Fitting a minibinder to a strand edge of an Arthrobacter GH36 domain

An exposed beta strand poses an awkward chemical problem. Its backbone amides and carbonyls give up water only for well-placed hydrogen bonds, while the side chains around it, some greasy and some charged, each need a suitable neighbor. Such was the site on this target, a GH36 C-terminal domain-containing protein from an unclassified Arthrobacter. All the structures and binding outcomes described here were computed, and none was measured.

Target sequence: MDGQDSNVLAHGVVSWDRSRAIFAAAALDSHYPDPAGRLKLRGLDPDATYRVEPVFPGTTPSGLLPPAWWGQPTAAGQAIEGSALRGAVQNDVTFPGRSFHGSVLAKVGVASPRIHPDQVVLYRVTKTG

Starting binder, 63 residues: DSSRRSRAIRIIYAALKLFLKEQGVPPPDFSPDDDDDDEEAIKKLLSFFQKSSKFRVFRYFVR

The binder's C-terminal strand paired with the target's strand from Val8 to Val14. Its first helix lay across the target's Ile22, Ala24, Val120 and Leu122, and its second rested by the target's His11 and Val13. Each round was compared with the baseline, the best design up to that point.

The first round combined V62K and R63N. The binder's Val62 had paired with the backbone of target Val8 and packed against Val8 and Leu39, while its Arg63 only grazed the target. After these replacements the binder was predicted to bind more loosely, and both were dropped. Neither new residue held a steady contact, and the first helix lost its salt bridge to target Asp118. A charged lysine probably suited valine's nonpolar seat poorly, though the edits came together.

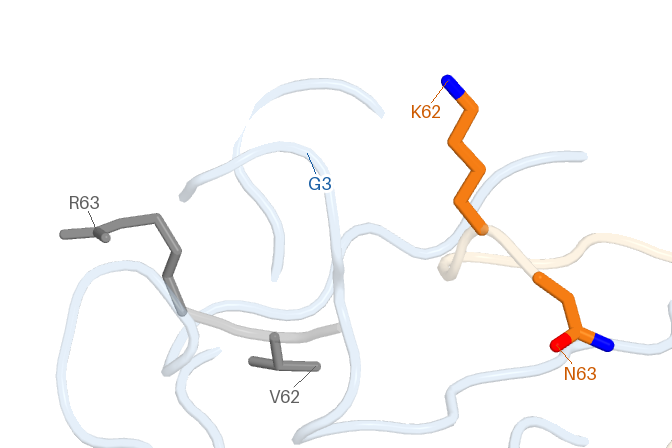
V62K and R63N near target Gly3, with the old binder overlaid on the new pose, old side chains gray, new ones orange and target residues blue. The close-ups each come from a single predicted structure, whose polar contacts are dashed; the text follows the consensus of the predictions, so the two can differ.

Round two paired I12L with R63Q. Ile12, in the first helix, had rested on target Ala24 and Val120, and Arg63 skimmed target Ser6, Gly37 and Arg38. The complex was expected to form less readily, so the baseline stood. Gln63 stayed peripheral, but Leu12 touched target His11 instead, and the binder's Ile11 left target Leu122. The differently branched leucine may have disturbed the helix's fit.

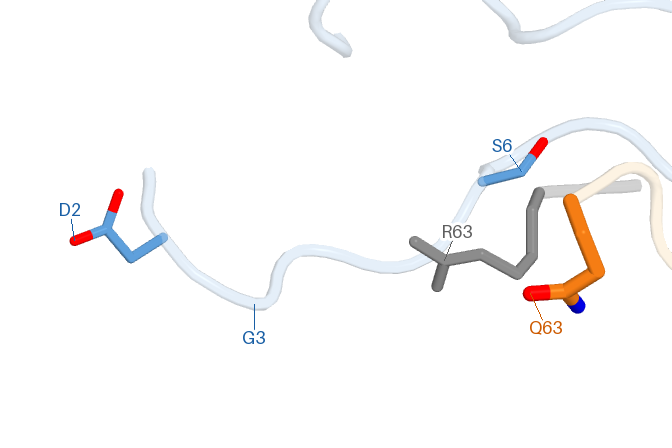
R63Q beside target Asp2, Gly3 and Ser6.

Next came Y60I. The binder's Tyr60 had paired with target Ala10, packed against Ala10, Phe23, Lys40 and Arg42, and hydrogen-bonded to the Lys40 backbone. This variant underperformed the baseline in the prediction and was set aside. Isoleucine kept the strand pairing but lost Arg42 and the bond to Lys40, and the pose shifted, rearranging the first helix's contacts. It was probably too short to span the surface the ring had covered.

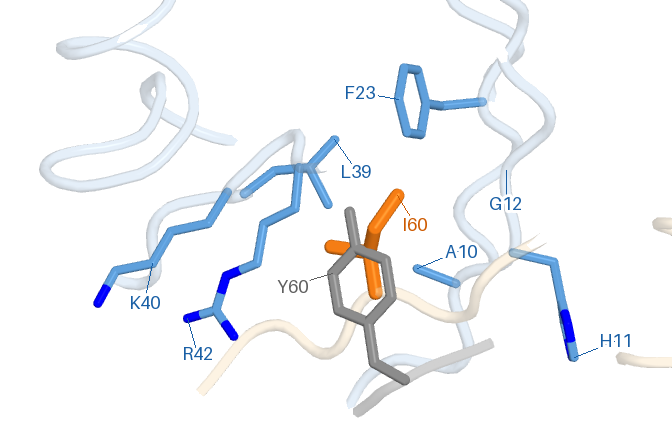
Y60I among target Ala10, Phe23, Lys40 and Arg42.

Round four tested R63N alone, at the loosely held end of the binder. Predicted binding was about as before, and the baseline was unchanged. Asparagine brushed the same target residues as arginine had. That indifference pointed to V62K as the likelier cause of the first round's loss.

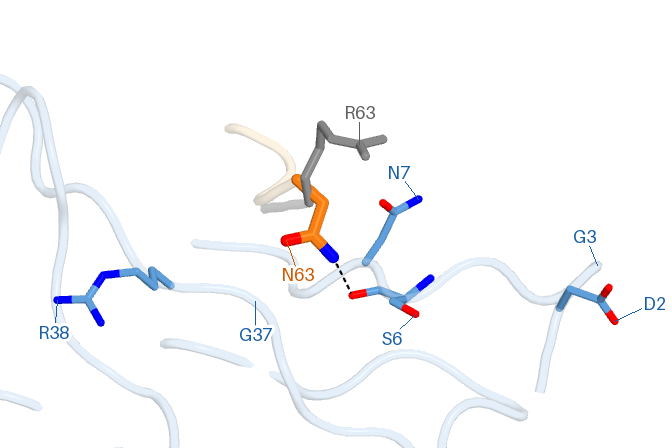
R63N near target Ser6, Gly37 and Arg38.

Round five changed two rings on the binder's strand, with F58Y and Y60W. Phe58 had paired with target Gly12 and packed against Val14, Arg42 and Gly43, and Tyr60 lay between target Phe23 and Lys40. The modelled complex formed about as readily, and neither replacement was kept. Tyr58 preserved its predecessor's contacts, while Trp60 gave up Lys40 but still reached Ala10, Phe23 and Arg42. A broad aromatic face seemed to serve at position 60 even without that hydrogen bond.

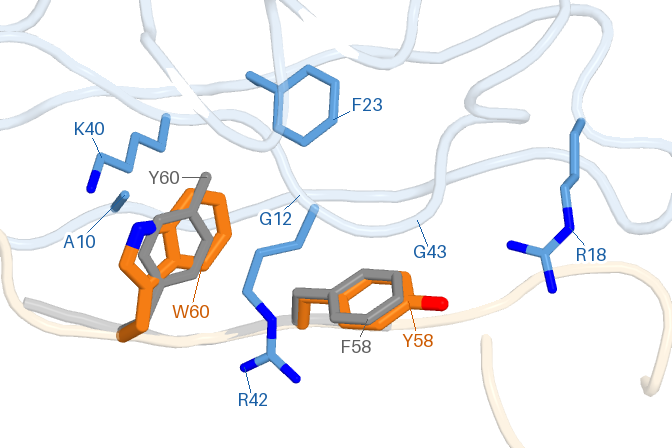
F58Y and Y60W with target Ala10, Gly12, Phe23, Lys40, Arg42 and Gly43.

Round six joined L16F to R63N. Leu16, in the first helix, had only just reached target Val13 and Ile22, and Arg63 was marginal. The binder carrying both was predicted to outperform the baseline and took its place. Phe16 packed against target His11, Val13, Ile22 and Ala24, and the binder's Ile42 also met His11. Since R63N alone had been neutral, the gain most likely came from the ring filling space over the sheet that leucine had left open.

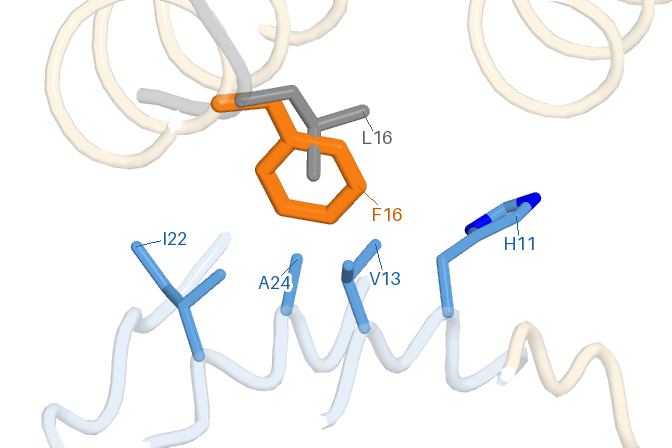
L16F over target His11, Val13, Ile22 and Ala24.

The following replacement was R59T, at a strand position where arginine had lain against target Leu9 and His11. Computed binding stayed about the same, so it was not adopted. Thr59 lost Leu9 but packed against His11 and hydrogen-bonded to it, apparently an even trade.

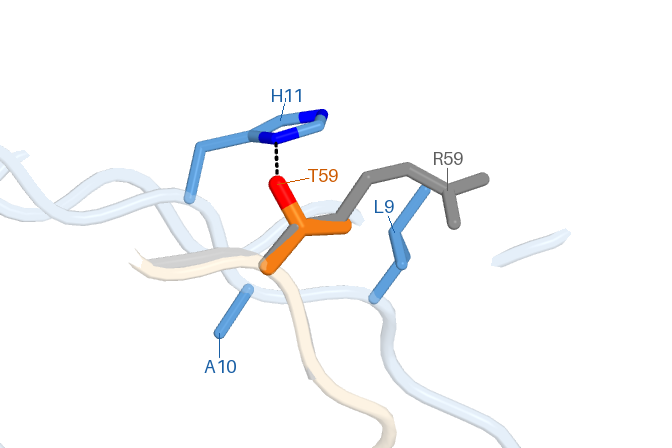
R59T beside target Leu9, Ala10 and His11.

Round eight combined I11M and L46W. The binder's Ile11 had packed against target Pro57, Val120 and Leu122, while Leu46, in the second helix, had little contact with target His11 and Val13. The complex was predicted to form less readily, and both were discarded. Met11 retained only Val120. Trp46 spread over target His11, Gly12 and Val13, but the binder's Ile42 lost His11. Either thinner packing at position 11 or crowding at 46 could have been responsible.

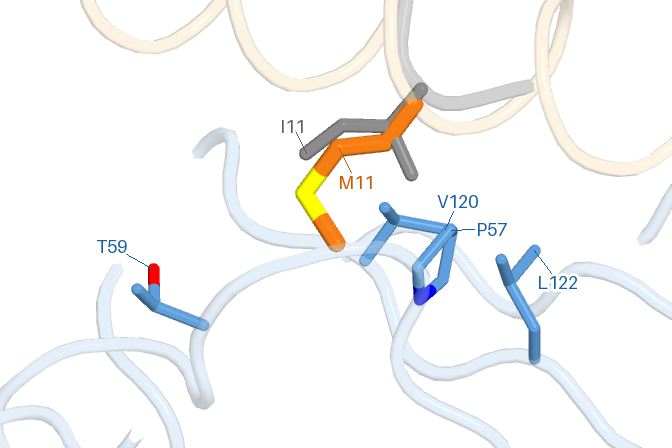
I11M near target Pro57, Val120 and Leu122.

F58Y was then tried by itself, where phenylalanine had lain against target Val14, Arg42 and Gly43. It fell short of the baseline in predicted binding and was rejected. Tyr58 made the same contacts, but the binder's Arg56 lost a hydrogen bond to the backbone of target Ser15. That bond had also gone in round five, with no net penalty in a different background, so the contacts did not fully explain the result.

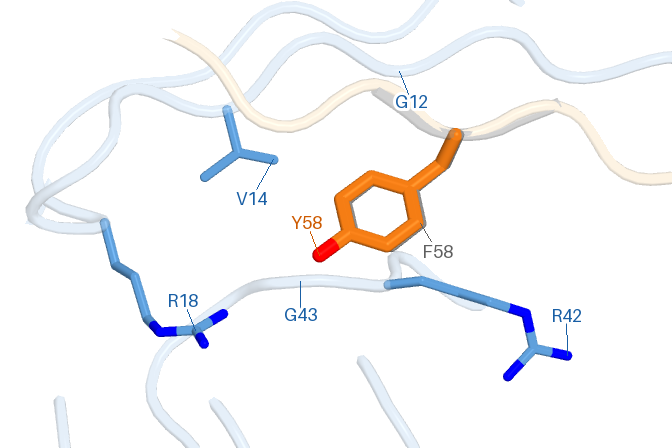
F58Y among target Gly12, Val14, Arg42 and Gly43.

Round ten brought R56K and F58N. The binder's Arg56 had paired with target Val14, bonded to the backbone of Ser15 and Trp16, and packed against Trp16 and the like-charged Arg18. Phe58 paired with target Gly12. Predicted binding became far looser, and the baseline stayed. The binder took a different pose, with Lys56 scarcely engaged and Asn58 now pairing with Val14. Losing both the guanidinium and the ring probably removed what had held the strand in register.

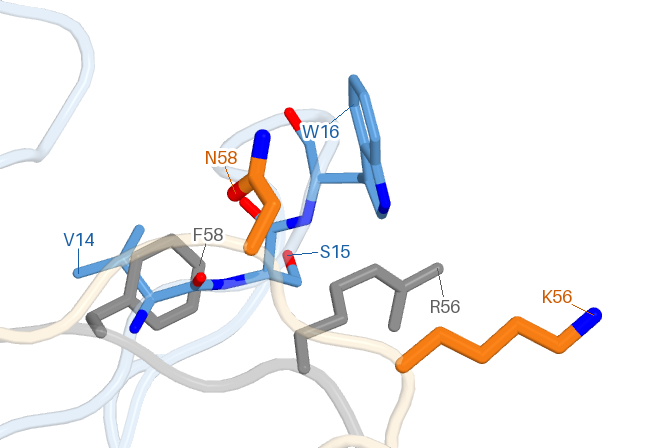
R56K and F58N by target Val14, Ser15 and Trp16, with the old binder overlaid on the new pose.

In round eleven, R4N accompanied R56V. Arg4, in the first helix, had bonded to the backbone of target Pro117 and packed against Asp118, and Arg56 engaged the target's Trp16 loop. The complex was expected to form less readily, and neither edit went forward. Asn4 still touched Asp118, and Val56 kept its strand pairing and Trp16 contact, but the hydrogen bonds to Pro117, Ser15 and Trp16 disappeared. Those bonds probably depended on arginine's reach, and relief from the nearby Arg18 charge did not compensate.

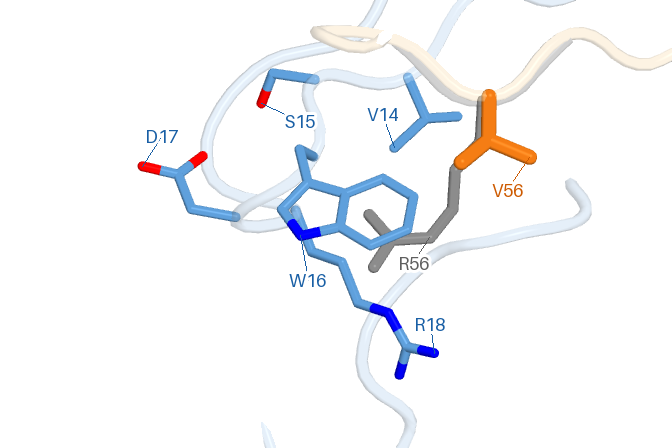
R56V alongside target Val14, Ser15, Trp16 and Arg18.

Round twelve made Y13F, at a first-helix position with no steady hold on the target. This binder bettered the baseline in the prediction and replaced it. Phe13 made no steady target contact either, so the interface offered no explanation. An effect on the binder's own packing was possible.

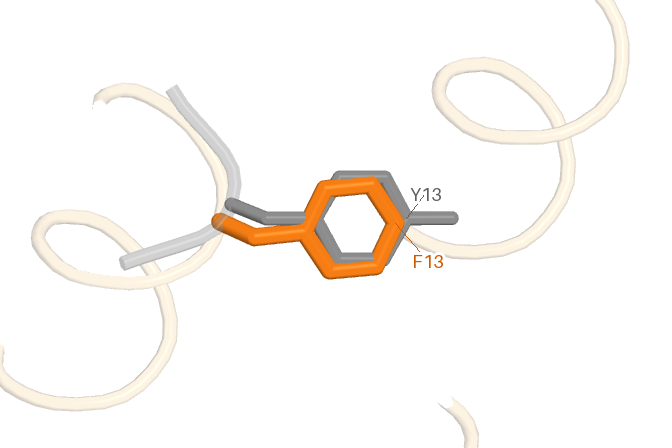
Y13F, with no target residue close enough to be drawn.

Round thirteen tried V62L, where valine had paired with target Val8 and nestled against Val8 and Leu39. The binder was predicted to bind far more loosely, and valine was retained. Leu62 touched the same residues, yet elsewhere the binder's Asp1 lost target Asp118 and its Gln23 lost target Arg20. The local contacts did not account for so large a drop. Perhaps the longer side chain, less inclined than valine to form a strand, strained the fit.

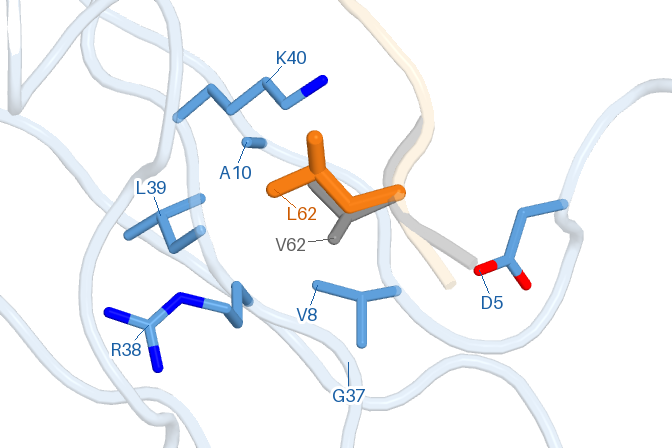
V62L near target Val8, Ala10 and Leu39.

F49S and V62W followed. Phe49, in the second helix, had covered target Val13, and Val62 sat against target Val8 and Leu39. The modelled complex formed far less readily, and both were abandoned. No reliable pose emerged, so new contacts could not be assigned. Excess bulk at 62 would agree with the leucine result, but losing the ring at 49 may also have mattered.

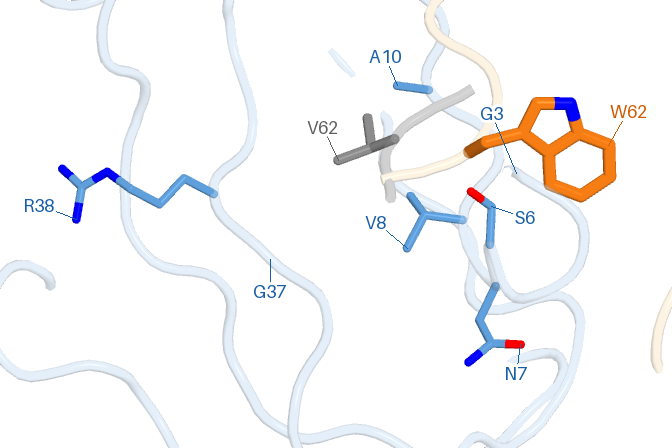
V62W in the vicinity of target Ser6, Val8, Gly37 and Arg38.

Round fifteen combined Q23N with R59T. The binder's Gln23 had packed against target Arg20, and its Arg59 against target Leu9 and His11. The pair outperformed the baseline in predicted binding, and both were carried forward. Thr59 again hydrogen-bonded to His11, Asn23 only brushed target Ser15 and Arg20, and the binder's Phe16 now reached target Leu122. R59T had been neutral on an earlier baseline, so Q23N or the combination may have let the helix settle better.

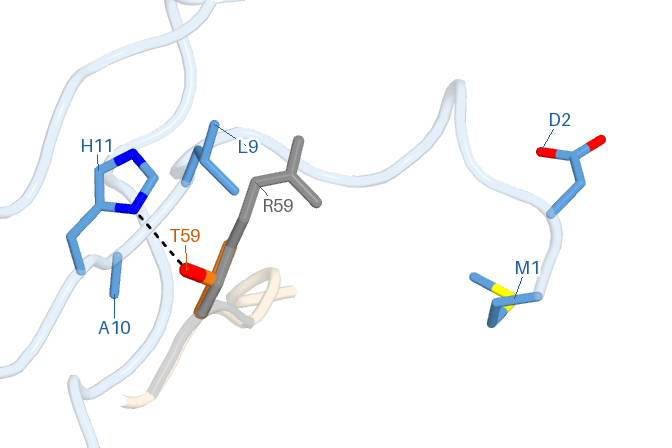
R59T next to target Leu9, Ala10 and His11.

Round sixteen made A15I and F61L. Ala15, in the first helix, had touched target Leu122, and Phe61, on the strand, had covered target Leu9 and Leu28. Predicted binding was far looser, and neither was kept. Ile15 added target Pro57, Leu61 lost Leu28, and the binder's N-terminus lost bonds to target Pro117 and Asp118. The larger residue might have wedged the helix away, or the smaller one weakened the strand's hold.

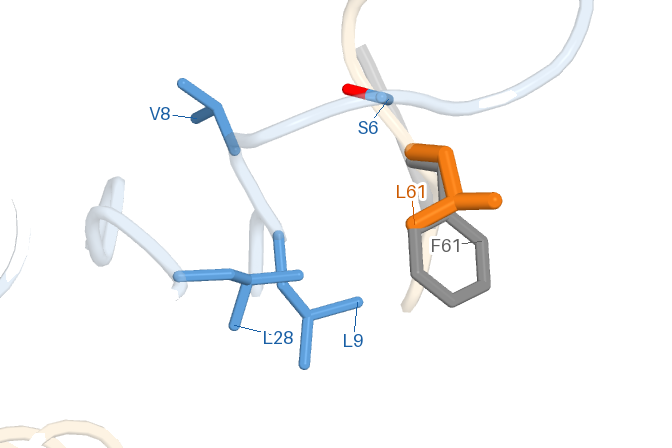
F61L near target Leu9 and Leu28.

Round seventeen paired I11T with T59S. The binder's Ile11 had packed against target Pro57, Val120 and Leu122, and its Thr59 against target His11. The complex was expected to form about as readily, leaving the baseline in place. Thr11 kept Pro57 and Val120, and the binder's Ala14 gained Pro57. Ser59 preserved the hydrogen bond to His11. Threonine's isoleucine-like branching and serine's hydroxyl may have conserved what mattered.

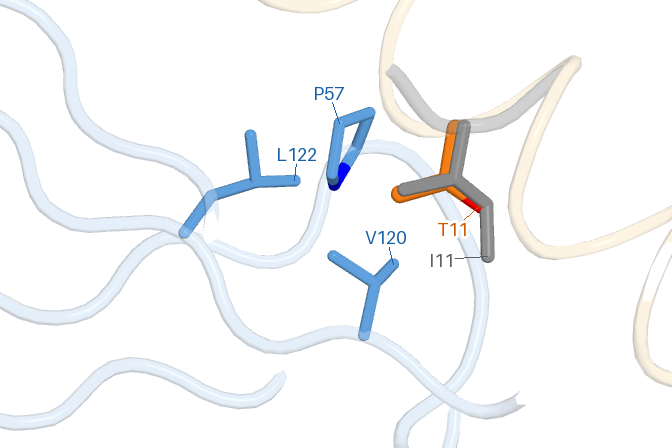
I11T against target Pro57, Val120 and Leu122.

The best design was therefore the one from round fifteen, carrying Y13F, L16F, Q23N, R59T and R63N. It was predicted to bind far better than the start, with a confidently modelled interface.

Final binder: DSSRRSRAIRIIFAAFKLFLKENGVPPPDFSPDDDDDDEEAIKKLLSFFQKSSKFRVFTYFVN

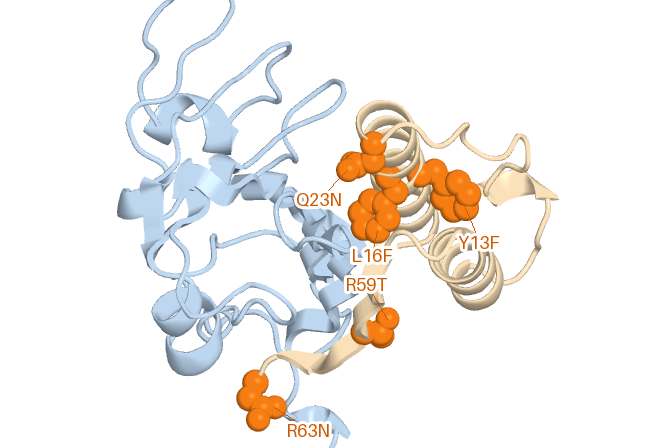
The whole final complex, with the target pale blue, the binder pale orange and side chains that differ from the start as orange spheres.

For this target, the predictions favored a strand paired along its Val8 to Val14 edge through binder positions 56, 58, 60 and 62. They preferred arginine at 56 to reach the target's Trp16 loop, phenylalanine at 58, a large aromatic at 60 over target Phe23 and Arg42, and compact valine at 62 against target Val8 and Leu39. Position 59 accepted a small hydroxyl side chain facing target His11, and 63 was tolerant. On the helix, they favored phenylalanine at 16 over target Val13, Ile22 and Ala24, beta-branched residues at 11 and 12 by target Val120, and arginines near target Asp118. Phe13 and Asn23 belonged to the best design for less clear reasons.

The predictions argued against larger or charged residues at binder position 62 and against removing the rings at 58 and 60. With less certainty, since these edits came in pairs, they also discouraged shrinking Phe49 or Phe61 and enlarging Ala15 or Leu46.